User: An exposed phenylalanine sits amid the beta strands of this site on a Streptomyces beta-galactosidase C-terminal domain-containing protein. How does my 70-residue minibinder meet it?

Target: MVRRVLARHDLIGPYADHPAVETATRVAPDGTRLLFLLNHAPEPARLTAHATATDLLTGKRSERSEPLTLDPLGVAVLRLR

Starting binder: QKLSSETRKKIARIIASFFRELRKQGGYISKEEKESYSAELKKIANNPDNIEVFNLFFDDSEPYRFEINF

Modelled complex:
């Protein structure tokens, strides 16, 4: 796979398929992985969860294959696992 | 859920602005810029129930690790 900084593009990991959604990943000091989803569109973005995660802003847990919706211009911060 | 709707919108706006600037600069952000965004989030996180995302957003031993390798 080409090594490039995909956090600055719309083609990253499990959620990179949505044209209006930007993704970025960070690794916390304790090893916890965080996935940031940013909806740049003025309408809701409907995605499918690619892994078990907890949204740290809402407290909502999602399972793989469950629907996930970002508000217009919204952000999700997912704790993976 | 711990956060009010208004607080969530403020946090989302700051995070979105941070990633917009990071994207504009090719995946790099200066220490000064990162600290400015951190200060904005810390004002919000001084509520009695500190938000976990705030601590994780700025607790990064590798400051430029916003990449996903495939």
């Amino acid at each position: 796979m080409v090594r490039r900084v995909l956090a600055r593009h719309d083609l990253i990991g499990p959620y990179a398929d949505h044209p209006a959604v930007e993704t970025a990943t960070r690794v916390a000091p304790d090893g916890t992985r965080l996935l940031f989803l940013l909806n740049h569109a003025p309408e809701p973005a409907r995605l499918t969860a690619h892994a078990t995660a907890t949204d740290l802003l809402t407290g909502k847990r999602s399972e793989r294959s469950e629907p996930l919706t970002l508000d217009p211009l919204g952000v999700a911060v997912l704790r993976l696992r | 859920q711990k956060l009010s709707s208004e607080t969530r919108k403020k946090i989302a706006r700051i995070i979105a602005s941070f990633f917009r600037e990071l994207r504009k600069q090719g995946g790099y952000i200066s220490k000064e810029e990162k600290e400015s965004y951190s200060a904005e989030l810390k004002k919000i996180a001084n509520n009695p129930d500190n938000i976990e995302v705030f601590n994780l957003f700025f607790d990064d031993s590798e400051p430029y690790r916003f990449e996903i390798n495939f």

Expert: That residue, target Phe36, lies against binder Ile15, Phe19 and Phe57. Target Leu38 and Val75 extend the hydrophobic surface, and target Glu22 forms a salt bridge with binder Arg23. Every structure and binding effect described here is computed, not measured.

User: The first step mutates the binder with A16K/V53I. Ala16 grazes target Leu38 and Val75, while Val53 rests on target Leu56 and Val77. What happens?

Expert: The predicted effect is positive, making this the incumbent, the best design so far. Lys16 lies along target Leu38, His40 and Val75 and hydrogen bonds to the backbone of Asn39 and Leu73. Ile53 keeps only the Val77 contact. The lysine's reach is a plausible reason, though this step cannot separate the mutations.

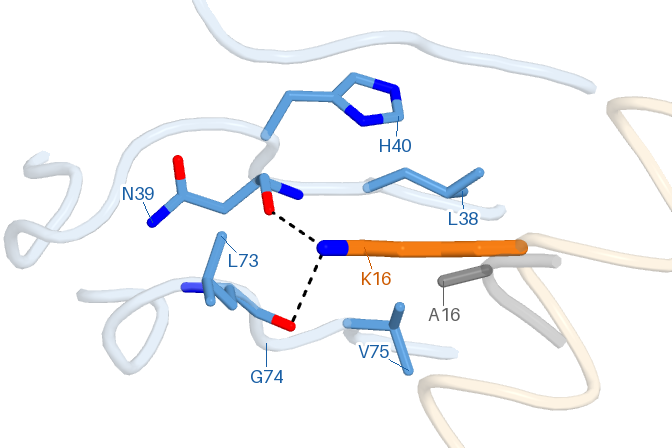
A16K is shown with the old side chain gray, the new one orange, and target residues, including Leu38, Asn39 and Leu73, blue. Here and below, any dashes link polar atoms that lie close in one sampled model; the discussion ignores those that don't recur across predictions.

User: What about E67K/F70L? Glu67 has a salt bridge to target Arg8 and a backbone pairing with Thr25; Phe70 has no lasting contact.

Expert: The pair is predicted to be harmless, and the incumbent stays. Lys67 only brushes target Leu6, and Leu70 target Val2 and Arg3, while binder Ile15 leaves target Phe36. The contacts do not explain why these losses cost so little.

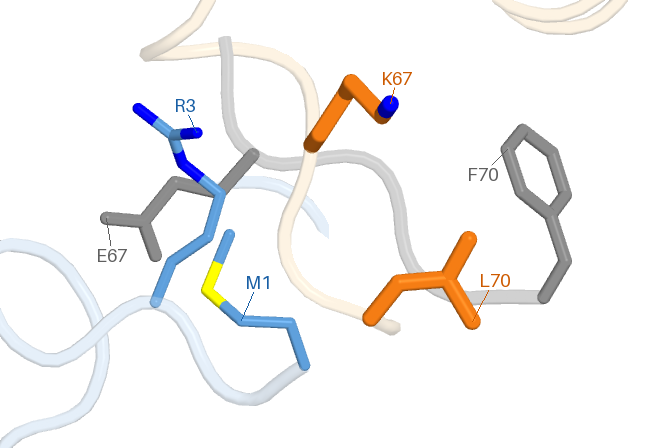
E67K/F70L appears with target Met1 and Arg3, the old binder overlaid on the new pose.

User: And K16Q/R23E, changing the lysine bonded to target Asn39 and Leu73 and the arginine paired with target Glu22?

Expert: This is predicted to impair binding and is dropped. Gln16 bonds to the backbone of target Leu73 and Gly74 but loses Asn39 and His40. Glu23 puts a negative charge beside target Glu22, probably turning attraction into repulsion. Either mutation could contribute.

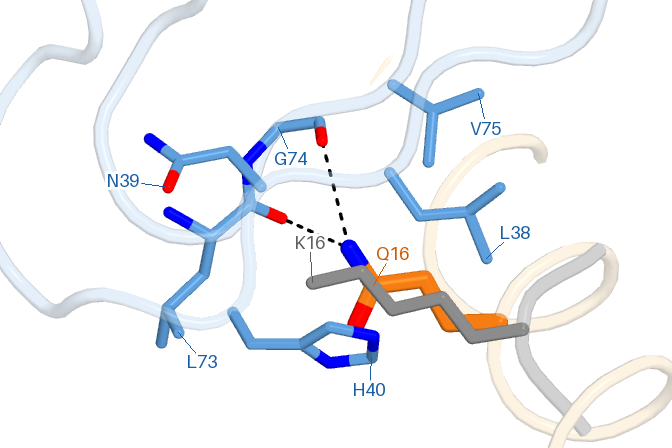
K16Q is drawn with target Asn39, His40, Leu73 and Gly74.

User: How does A12F/I68Q fare? Ala12 sits against target Gly74 and Val75, and Ile68 skims target Thr25.

Expert: It is inferior by the score, so the incumbent stands. The complex cannot be modelled reliably, leaving the new contacts unknown. A ring may be too bulky where alanine fits, but I68Q could also be responsible.

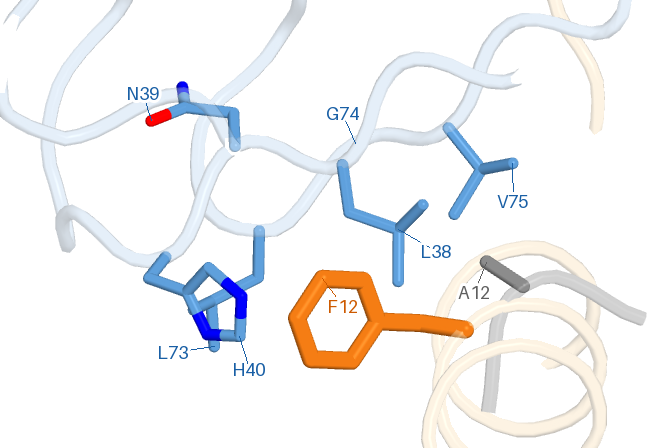
A12F is shown with target Leu38, Gly74 and Val75.

User: A12Q/D59E changes that same alanine, plus Asp59, which lightly touches target Arg26, Val27 and Ala28. What follows?

Expert: The predicted effect is neutral, and neither mutation is kept. Gln12 contacts target Leu57 and Val75, bonding to the latter's backbone, while Glu59 grazes target Pro29. The binder shifts: its Ser61 gains a bond to target Arg26, but its Lys16 loses target Leu38 and Asn39. Gains and losses may cancel.

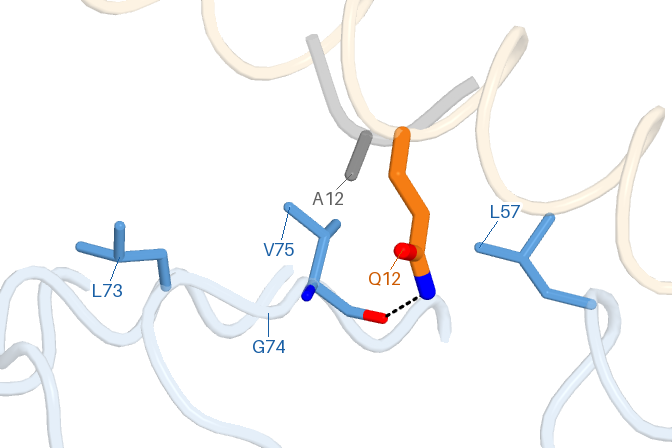
A12Q appears beside target Leu57, Gly74 and Val75.

User: What does F70N do, given that Phe70 has no stable partner on the target?

Expert: It is predicted to improve binding and joins the incumbent. Asn70 hydrogen bonds to the backbone of target Ala16, although binder Ile15 loses target Phe36. A small amide probably anchors the tail in a way that neither phenylalanine nor leucine can.

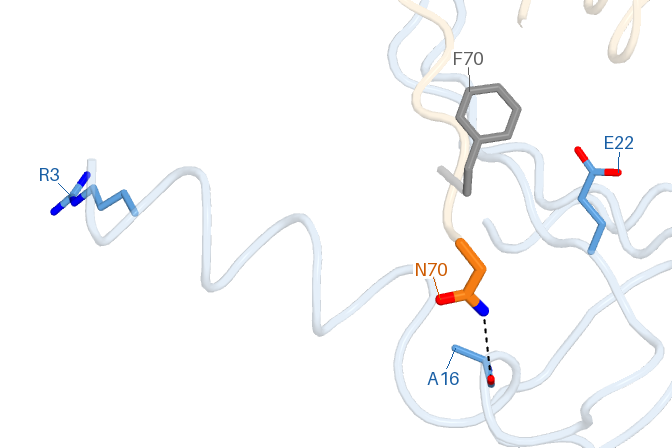
F70N is drawn with target Arg3, Ala16 and Glu22.

User: Next is F57M/R65G. Phe57 leans on target Phe36 and bonds through its backbone to target Arg26, which binder Arg65 just reaches.

Expert: The pair is superior by the score, and both carry forward. Met57 preserves both interactions, and Gly65 skims target Thr25, Arg26 and Val27. Added flexibility might ease the fit, but the contacts reveal neither a clear cause nor which mutation matters.

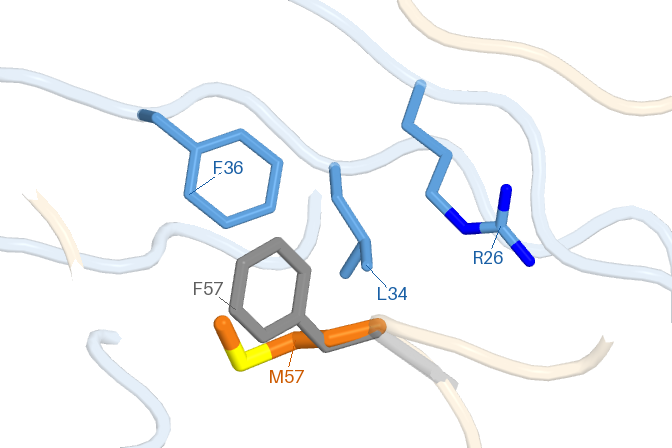
F57M is shown with target Arg26, Leu34 and Phe36.

User: And D59N/S61P? Both old residues now rest on target Pro29, and the backbone of Asp59 bonds to target Arg26.

Expert: The predicted effect is strongly negative, so the incumbent holds. Both new residues still meet Pro29, but the binder moves. Its positions 56 and 59 lose their backbone bonds to Arg26, Phe66 leaves target Phe36, and Glu67 unpairs from target Thr25. A new salt bridge from binder Asp60 to Arg26 does not compensate. The pair probably reshapes the loop.

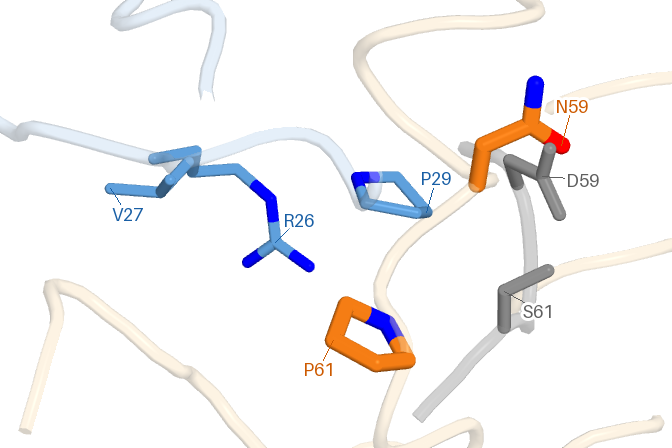
D59N/S61P appears with target Arg26, Val27 and Pro29.

User: What about K16S alone? Lys16 still covers target Leu38, His40 and Val75 and bonds to Asn39 and Leu73.

Expert: Serine is predicted to be harmful and is not kept. It makes only glancing contact with Leu38 and Val75, and the hydrogen bonds vanish. Polarity alone seems insufficient without the length to reach the target's backbone.

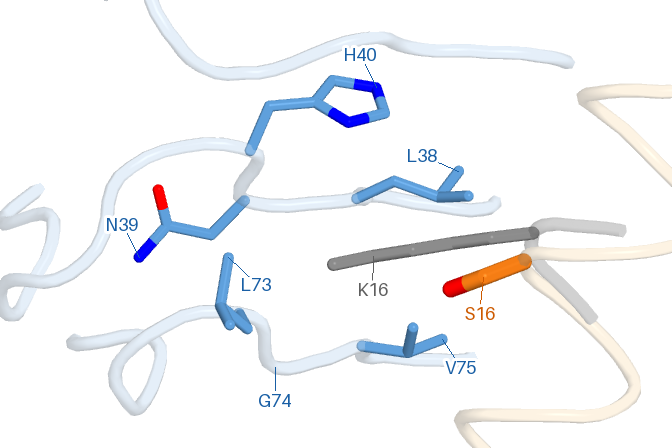
K16S is drawn with target Leu38, Asn39, Leu73 and Val75.

User: How about F19Q? Phe19 lies across target Ala24, Phe36 and Leu38.

Expert: It is predicted to impair binding severely, so Phe19 stays. Gln19 retains only Leu38, and the pose changes. Binder Ile15 regains target Phe36, but binder Phe66 and Glu67 lose their hold on target Arg26, Phe36 and Thr25. An amide is probably a poor cover for this hydrophobic patch, where the ring may also help position the tail.

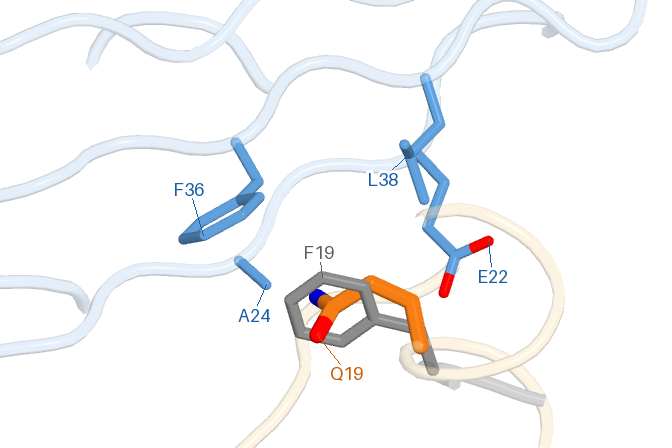
F19Q is shown with target Ala24, Phe36 and Leu38.

User: What happens with K2I? Lys2 sits in a loop with no persistent target contact.

Expert: This mutation is predicted to be helpful and enters the incumbent. Ile2 has no persistent contact either, although binder Glu62 now meets target Pro29. The contacts offer no direct explanation.

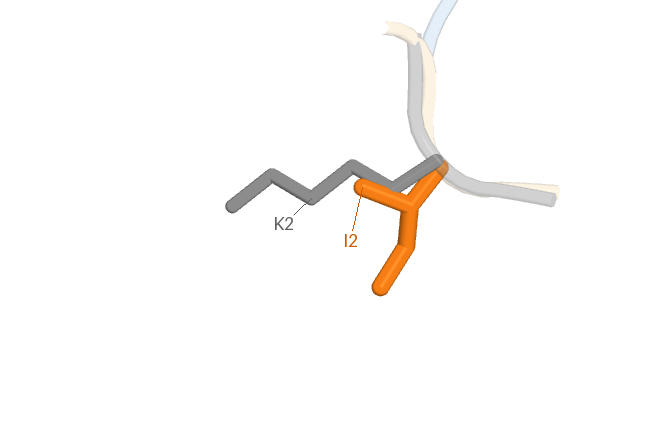
K2I is shown with no target residue near enough to draw.

User: And R23A/N70L? Arg23 forms its salt bridge with target Glu22; Asn70 now touches that glutamate and bonds to the backbone of target Val21 and Thr23.

Expert: The result is far inferior by the score and is discarded. Neither new residue holds the target. The binder shifts, gaining a salt bridge from its Glu52 to target Arg79, but its Glu67 and Asn69 lose backbone pairing with target Thr25 and Thr23. Removing both polar anchors probably loosens the tail, though each one's share is unknown.

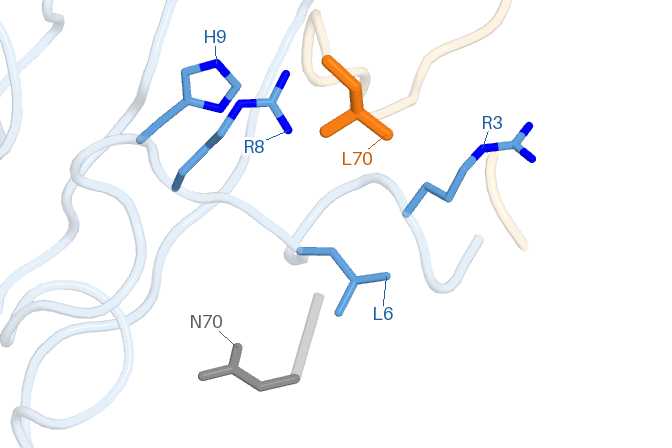
N70L appears with target Arg3, Leu6, Arg8 and His9, the old binder overlaid on the new pose.

User: What does K16F do in place of the lysine bonded to target Asn39 and Leu73?

Expert: Its predicted effect is large and negative, so lysine remains. Phe16 touches target Leu38, Asn39, His40, Leu73 and Val75, but makes no hydrogen bonds, and binder Ala12 loses target Gly74. The ring probably crowds the site and covers backbone groups that need a polar partner.

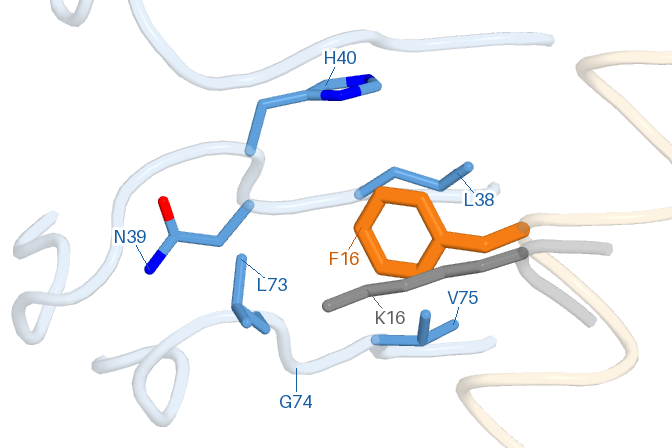
K16F is drawn with target Leu38, Asn39, His40 and Leu73.

User: How does I68L compare? Ile68 now just brushes target Thr23 and Ala24.

Expert: It is predicted to be harmless, leaving the incumbent unchanged. Leu68 brushes the same residues, so branching seems to matter little at such a light contact.

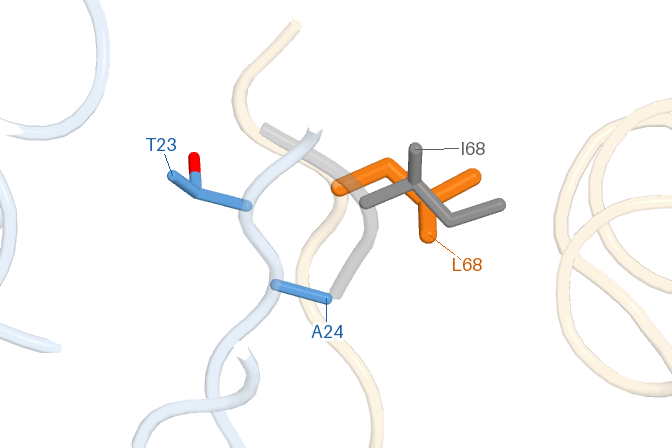
I68L is shown beside target Thr23 and Ala24.

User: What about E35K/D59K? Glu35 has no regular target contact, while Asp59 meets target Pro29 and bonds through its backbone to Arg26.

Expert: Together they are predicted to be very harmful, and both are dropped. Lys35 stays out of the interface and Lys59 keeps Pro29, but the pose moves and binder positions 56, 57 and 59 lose their backbone bonds to target Arg26. Positive charge near that arginine is a plausible cause, though E35K cannot be excluded.

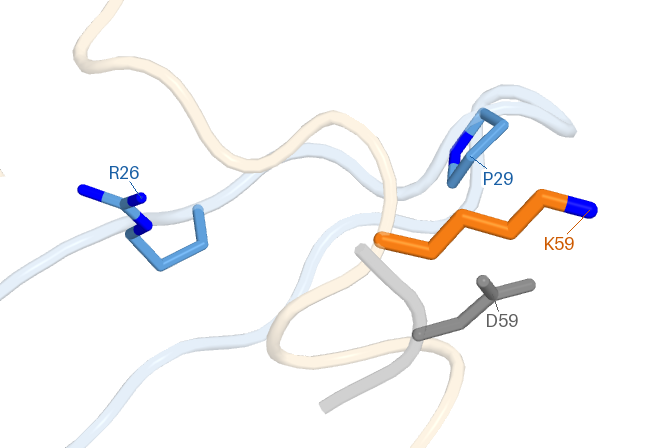
D59K appears with target Arg26 and Pro29.

User: And Y64P/I68L? Tyr64 has no stable target contact, and Ile68 still grazes target Thr23 and Ala24.

Expert: This step is predicted to impair binding greatly, and the incumbent stands. Neither new residue engages the target. In the altered pose, binder Leu56 and Asp59 lose their bonds to target Arg26, which now meets binder Phe18 and Phe19. Since I68L alone is neutral, proline probably distorts the loop, by itself or together with the leucine.

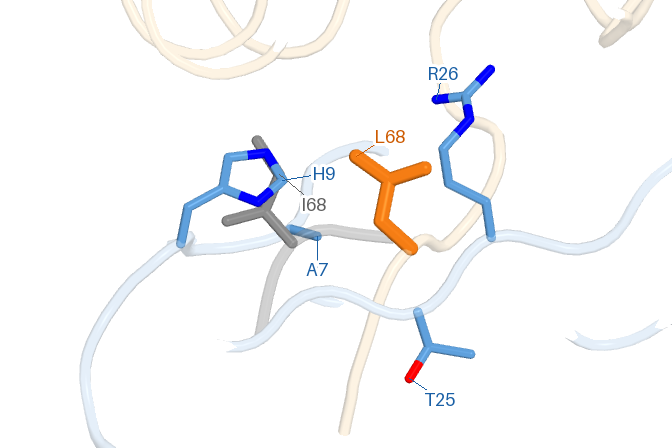
I68L is drawn with target Ala7, His9, Thr25 and Arg26, the old binder overlaid on the new pose.

User: Where does that leave the design?

Expert: The overall best carries K2I/A16K/V53I/F57M/R65G/F70N. It is far superior to the start by the score, with a confidently predicted interface.

Final binder: QILSSETRKKIARIIKSFFRELRKQGGYISKEEKESYSAELKKIANNPDNIEIFNLMFDDSEPYGFEINN

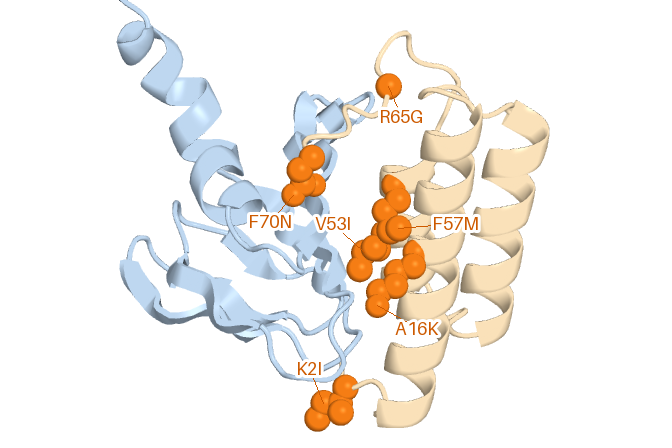
The final complex shows the target in pale blue, the binder in pale orange and the mutated side chains as orange spheres.

User: What does this target want from a binder?

Expert: The predictions favor a hydrophobic center with polar anchors around it. Binder Phe19 supplies a ring over target Ala24, Phe36 and Leu38, supported by the binder's nonpolar Ile11, Ala12, Ile53, Leu56, Met57 and Phe66. Position 16 does best with lysine, long enough to cross target Leu38 and Val75 and donate hydrogen bonds to the backbone beyond.

They also favor binder Arg23 opposite target Glu22, a small amide at position 70, and a backbone that holds target Arg26 through positions 56, 57 and 59 and pairs with target Thr25 and Thr23 through positions 67 and 69.

They disfavor a short or aromatic residue at binder position 16 and a polar one at 19. Less certainly, because these mutations come in pairs, they argue against a ring at 12, negative charge at 23, positive charge at 59, and proline at 61 or 64.